# Substitutions in a minibinder against an Entamoeba IPT/TIG domain-containing protein

The starting design was an 83-residue minibinder that laid its first strand alongside a strand of the target, an IPT/TIG domain-containing protein from Entamoeba. All structures and binding outcomes here were predicted from modeled complexes, and none was measured.

Target, possibly one domain of the protein: MNVPIKLEMIYSEIEEQKKLALHQITLIYNGYVLPKKGKCEEWNINDKSTIRMILPLVCTINKLSQTEGPCCGGTKIFINGRFPYSGRKYQVEFGTITTLATFKSHTELIVITPAHEQGVVNVRVCYEGGEESNPLLFTFVRFEGFNRKYARCATTPTFTLGDNIQYSIQ

Starting binder: PIRIIIQQIPAVIIRLRRRRGARPPGGAEPPEPEEFELEPVDDEEVEPEVEELEYDPRTNRSRFVGRYPLPPRPLSELLLQPQ

Binder R3, I5 and Q7 made backbone hydrogen bonds along target S49, I51, M53 and L55, while binder I2, I4, I6 and I9 supplied nonpolar packing. Binder L53, Y55, N60 and S62 met the helical stretch from target M9 to K18, and the binder's own helix rested against target I28, Y32, R52 and I54.

## P10A, A11L and L79Q

With P to A at position 10, A to L at 11 and L to Q at 79 on the binder, predicted affinity decreased relative to the start. Binder P10 had rested on target Y85, and binder L79 on target I28 and Y32. Losing nonpolar packing may have mattered, but the mutant could not be placed reliably.

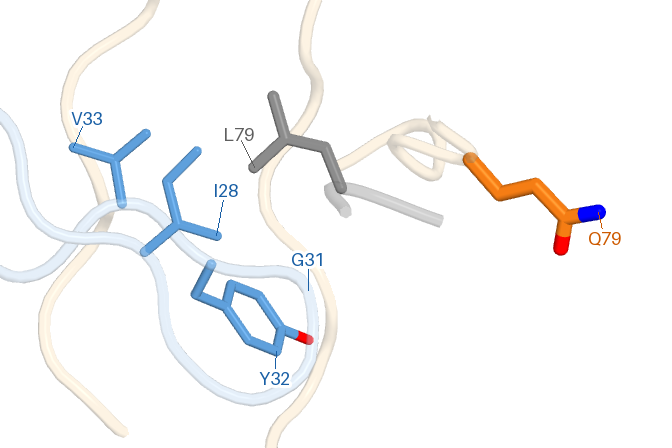
L79Q on the earlier pose near target I28 and Y32, with the old side chain gray, the new orange and target residues blue. Each close-up shows one of several predicted models, with close polar atoms joined by dashes; some don't hold up in repeat predictions, and the text doesn't count them.

## A11R, R23M and E51Q

Essentially no effect on affinity was expected from A to R at position 11, R to M at 23 and E to Q at 51. The first two positions still only grazed the target. Binder Q51 replaced a salt bridge to target K18 with a hydrogen bond, perhaps offset by a new bridge from binder E49 to target R82. The starting design was retained.

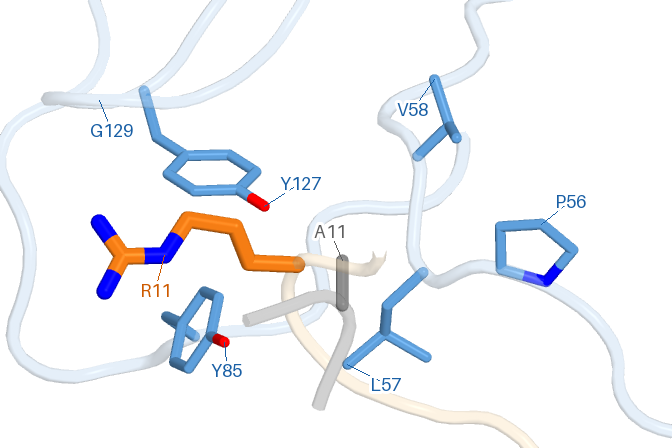
A11R near target L57, Y127 and G129.

## I2Y, P24A and R73L

Incorporating I to Y at position 2, P to A at 24 and R to L at 73 was predicted to reduce affinity. Binder I2 had contacted target D47 and I51, and binder P24 target W43. Disturbing these may have outweighed removing a like charge beside target R52, though no dependable pose emerged.

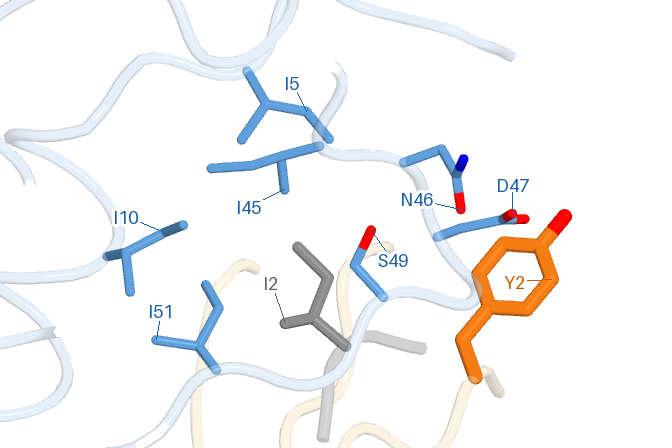
I2Y on the earlier pose, near target D47 and I51.

## R3W, R61I and L80R

The mutant carrying R to W at position 3, R to I at 61 and L to R at 80 had lower predicted affinity than the start. Only binder R3 had been well engaged, pairing with the target strand and lying against target T50. Tryptophan may have fitted poorly there, but the placement was too uncertain to tell.

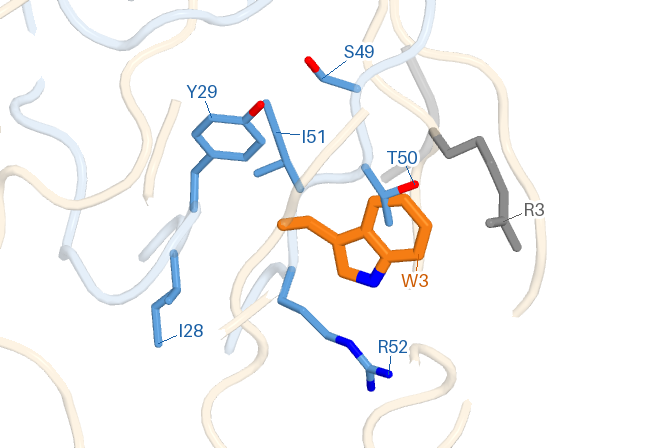
R3W on the earlier pose, beside target S49, T50 and I51.

## I2T and D42Y

The computed effect on affinity of I to T at position 2 and D to Y at 42 was detrimental. Binder D42 had only brushed target R88, so the likelier cause was threonine offering target I51 less nonpolar surface. There was no reliable pose to confirm this.

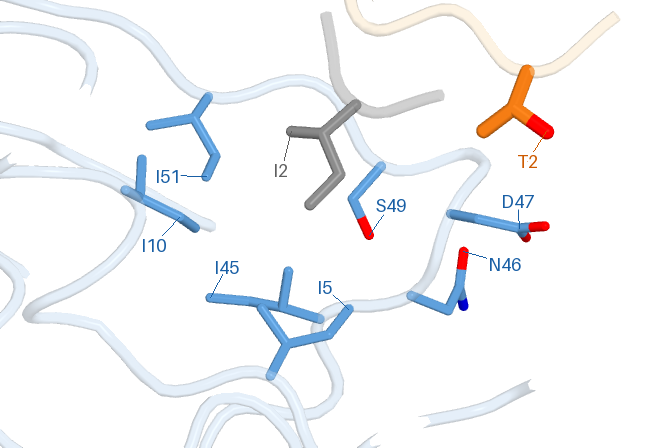
I2T on the earlier pose, near target D47 and I51.

## E35R, E37Y and Q81P

Incorporating E to R at position 35, E to Y at 37 and Q to P at 81 was predicted to boost affinity greatly. None of the old residues had made steady contact. In a shifted pose, binder R35 lay against target Y32 and binder P81 against target G31, while binder Y37 skimmed that loop.

Binder F36 also gained a backbone hydrogen bond to target V33, and binder L38 packed against target I28 and V33. Recruiting this third strand apparently outweighed packing lost at target R52 and L55, although no single substitution could be credited. All three were carried forward.

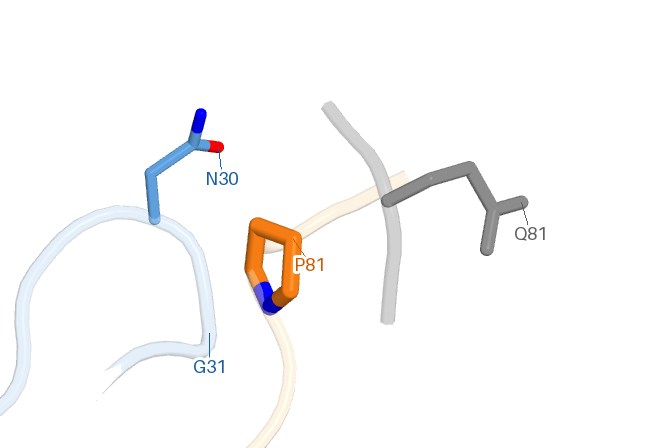
Q81P near target N30 and G31, with the old binder laid onto the new pose.

## I2M, I5L and Y55R

With I to M at position 2, I to L at 5 and Y to R at 55, predicted affinity fell far below the best design so far. No trustworthy pose remained. Both isoleucines had belonged to the pairing strand, where beta-branched residues are generally favored, and binder Y55 had covered target I10 and E13. Either region could have suffered.

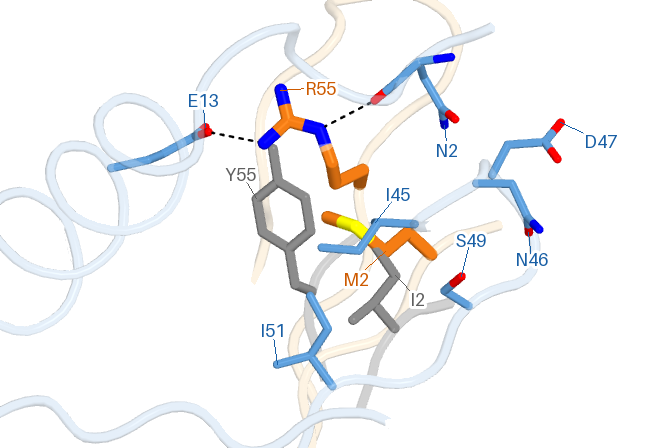
I2M and Y55R with target E13, D47 and I51.

## I4L, A11V and R19V

The predicted effect on affinity of I to L at position 4, A to V at 11 and R to V at 19 was strongly detrimental. Only binder I4 had made steady contact, with target I14. Its exact shape may have mattered, but the mutant's binding mode was unresolved.

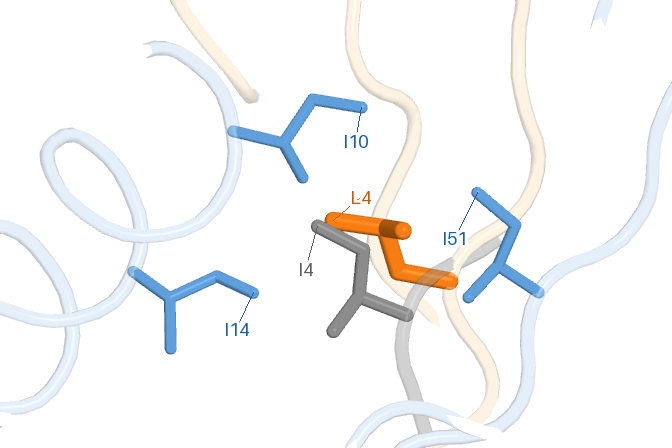
I4L among target I10, I14 and I51.

## A11T, R19D and L38A

Incorporating A to T at position 11, R to D at 19 and L to A at 38 was expected to reduce affinity sharply. Binder T11 gained hydrogen bonds to target L57 and Y127, but binder A38 no longer reached target I28 and V33. The pose shifted and binder R35 and F36 lost their contacts too, suggesting that the leucine had anchored the third strand.

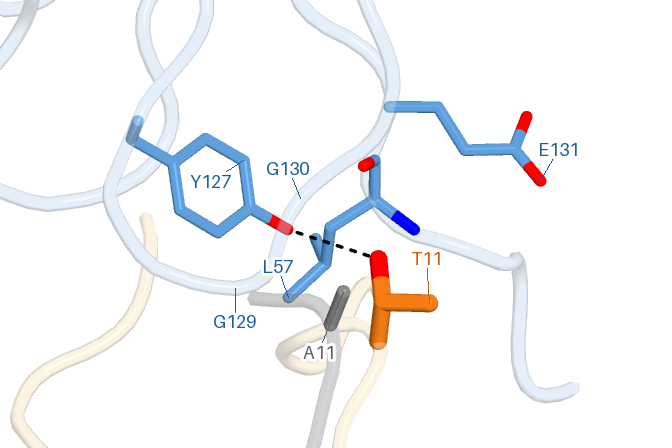
A11T beside target L57 and Y127.

## Y37V, E47I and L79I

With Y to V at position 37, E to I at 47 and L to I at 79, modeled affinity decreased relative to the best design so far. The new side chains packed against target Y32, H106 and I28, respectively. Binder I9 lost a backbone hydrogen bond to target L57, but otherwise the contacts did little to explain the decline.

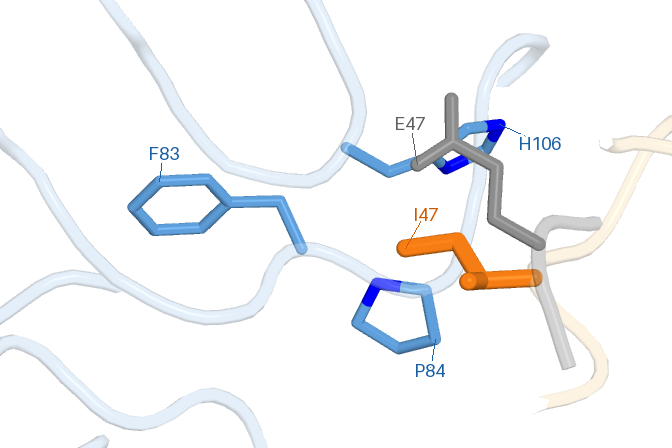
E47I near target P84 and H106, with the old binder laid onto the new pose.

## I6Y and P82E

The effect of I to Y at position 6 and P to E at 82 on predicted affinity was severely detrimental. Binder I6 had sat among target K18, M53 and L55, whereas binder P82 had no steady partner. Tyrosine plausibly crowded the paired strands, though the complex could not be modeled with confidence.

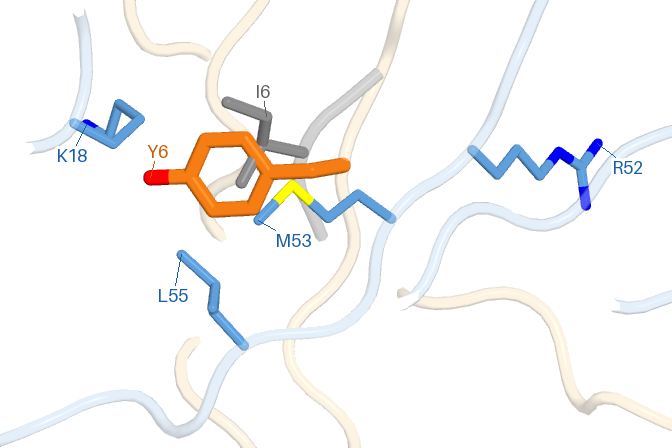
I6Y on the earlier pose, among target K18, M53 and L55.

## Q7F and P81D

Incorporating Q to F at position 7 and P to D at 81 was predicted to boost affinity. Binder F7 kept the backbone pairing and the contact with target I54, and added packing against target R52, whose flat, charged end can suit an aromatic ring. Binder D81 traded target G31 for N30 and hydrogen-bonded through its backbone to target R52. Either could have helped, and both were carried forward.

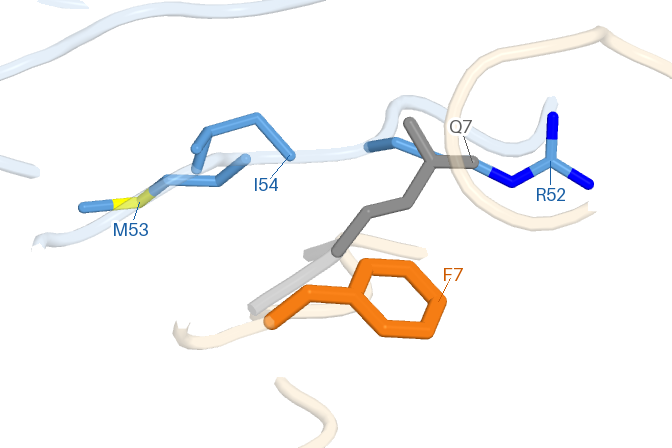
Q7F beside target R52, M53 and I54.

## Y37L and L79Y

For Y to L at position 37 with L to Y at 79, computed affinity decreased relative to the best design so far. Binder Y79 engaged target I28, G31 and I54, but binder positions 19 and 37 both lost their packing against target Y32. Uncovering that ring may have cost more than the helix gained.

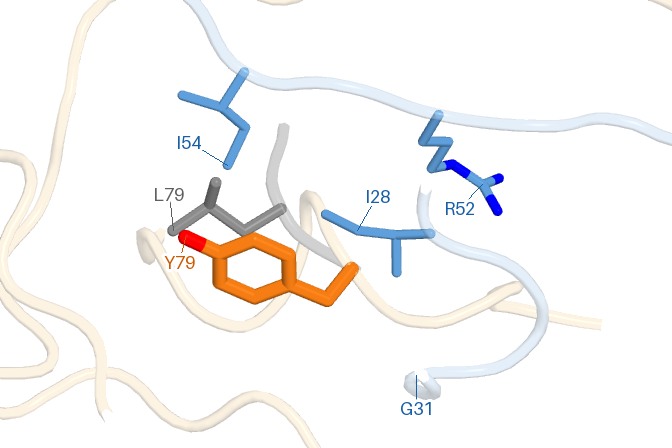
L79Y among target I28, G31, R52 and I54.

## E51Y and R63A

The expected effect on affinity of E to Y at position 51 and R to A at 63 was strongly detrimental. Binder R63 had no steady target contact, and binder Y51 exchanged the salt bridge to target K18 for a hydrogen bond. The earlier glutamine mutant had tolerated that exchange, so charge alone seemed an insufficient explanation. Tyrosine's bulk or the missing arginine may have unsettled the binder, which also lost packing against target V3, I5 and Y32.

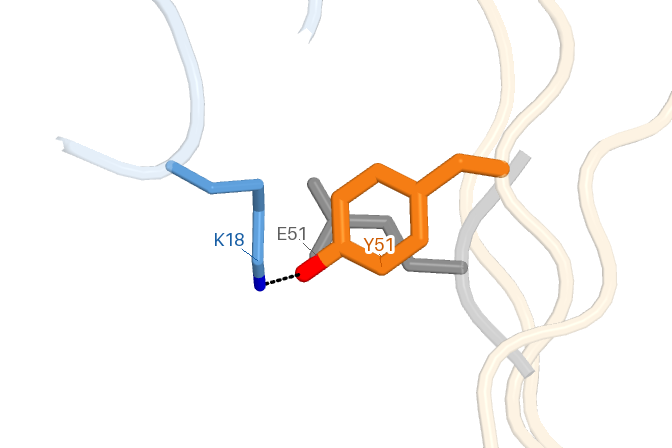
E51Y beside target K18, with the old binder laid onto the new pose.

## I9A, E47L and E77D

Incorporating I to A at position 9, E to L at 47 and E to D at 77 was predicted to reduce affinity greatly. Binder A9 kept its backbone bond to target L55 but lost packing against target I54. Binder L47 touched target P84 and H106 without glutamate's hydrogen bonds or its salt bridge to target R82. Both losses were plausible causes, while binder position 77 had been peripheral.

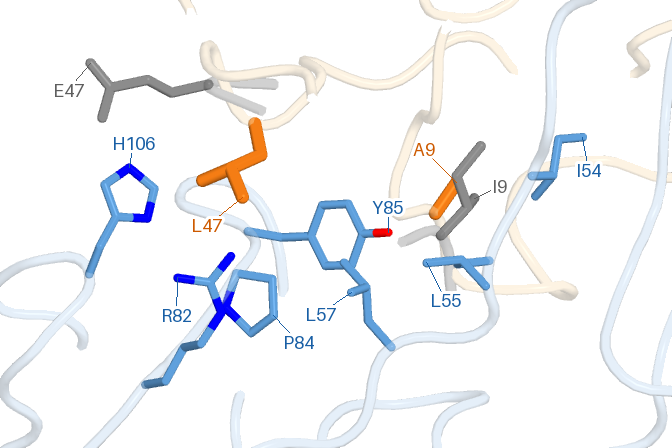
I9A and E47L with target I54, R82, P84 and H106.

## P10Y, P48D and L79I

With P to Y at position 10, P to D at 48 and L to I at 79, predicted affinity dropped far below the best design so far. Binder P10 had nestled among target L57, Y85 and Y127, where tyrosine made only glancing contact. Neighboring binder I9 lost its packing and backbone bond, suggesting that the compact proline had helped seat the strand's end.

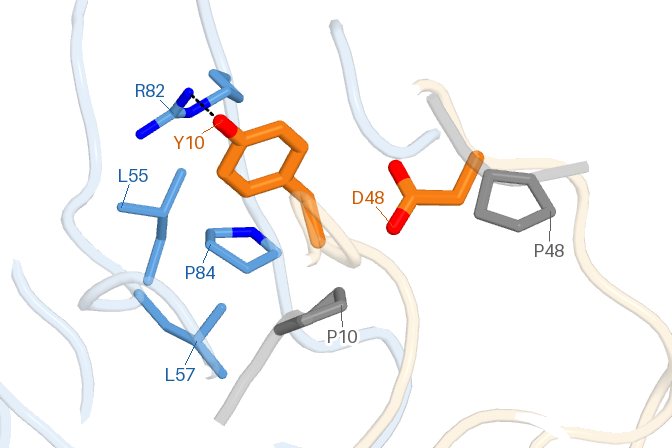
P10Y and P48D near target L57 and R82, with the old binder laid onto the new pose.

## I9S, R61M and L80E

The modeled effect on affinity of I to S at position 9, R to M at 61 and L to E at 80 was highly detrimental. Binder S9 lost both the packing against target I54 and the backbone bond to target L55, again consistent with a need for nonpolar bulk. Binder E80 lost a backbone hydrogen bond to target R52 despite its complementary charge.

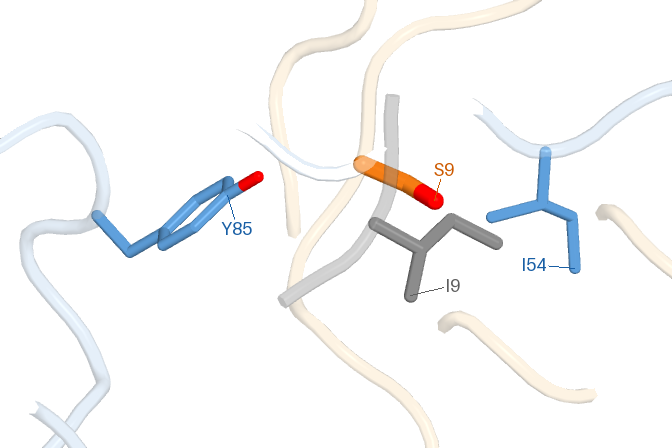
I9S near target I54 and Y85, with the old binder laid onto the new pose.

## F64Y, L78Y and L80K

Incorporating F to Y at position 64, L to Y at 78 and L to K at 80 was predicted to boost affinity. The backbone hydrogen bond to target R52 passed from binder position 80 to Y78, while binder Y64 still only grazed target Q17. Binder K80 put a like charge near target R52, so local contacts explained the gain poorly.

The benefit may have arisen elsewhere, as binder I4 reached target M53, and binder E44 and E45 bonded to the backbone of target G87 and S86. All three substitutions were kept.

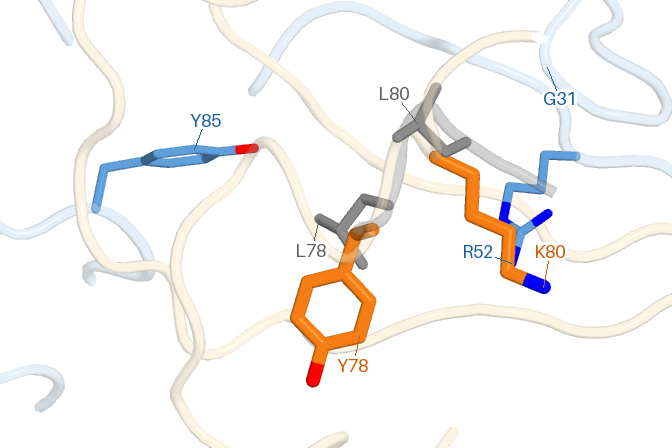
L80K and L78Y with target G31, R52 and Y85.

## The resulting design and what the target favors

This last mutant was the best overall, with far higher predicted affinity than the start. It differed by carrying F7, R35, Y37, Y64, Y78, K80 and D81.

Final binder: PIRIIIFQIPAVIIRLRRRRGARPPGGAEPPEPERFYLEPVDDEEVEPEVEELEYDPRTNRSRYVGRYPLPPRPLSEYLKDPQ

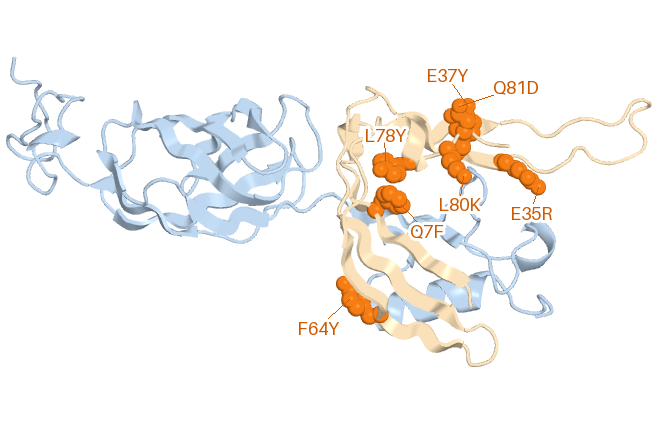
The whole complex, with the target pale blue, the binder pale orange and side chains differing from the start as orange spheres.

The predictions favored a binder strand paired along target S49 to L55, with isoleucines at binder positions 2, 4, 6 and 9, an aromatic ring at 7 against target R52, and proline at 10. They also favored covering target I28, Y32 and V33 with the binder's third strand, using arginine at 35, tyrosine at 37 and leucine at 38. Binder E47 supplied an acid for target R82, while binder Y55 and a modestly sized hydrogen-bond acceptor at 51 met the target helix.

Because substitutions came in groups, these preferences remained inferences. The predictions argued against reshaping the first strand's isoleucines, shrinking binder positions 9 or 38, putting tyrosine at 6, 10 or 51, and replacing binder Y37 or E47 with aliphatic residues.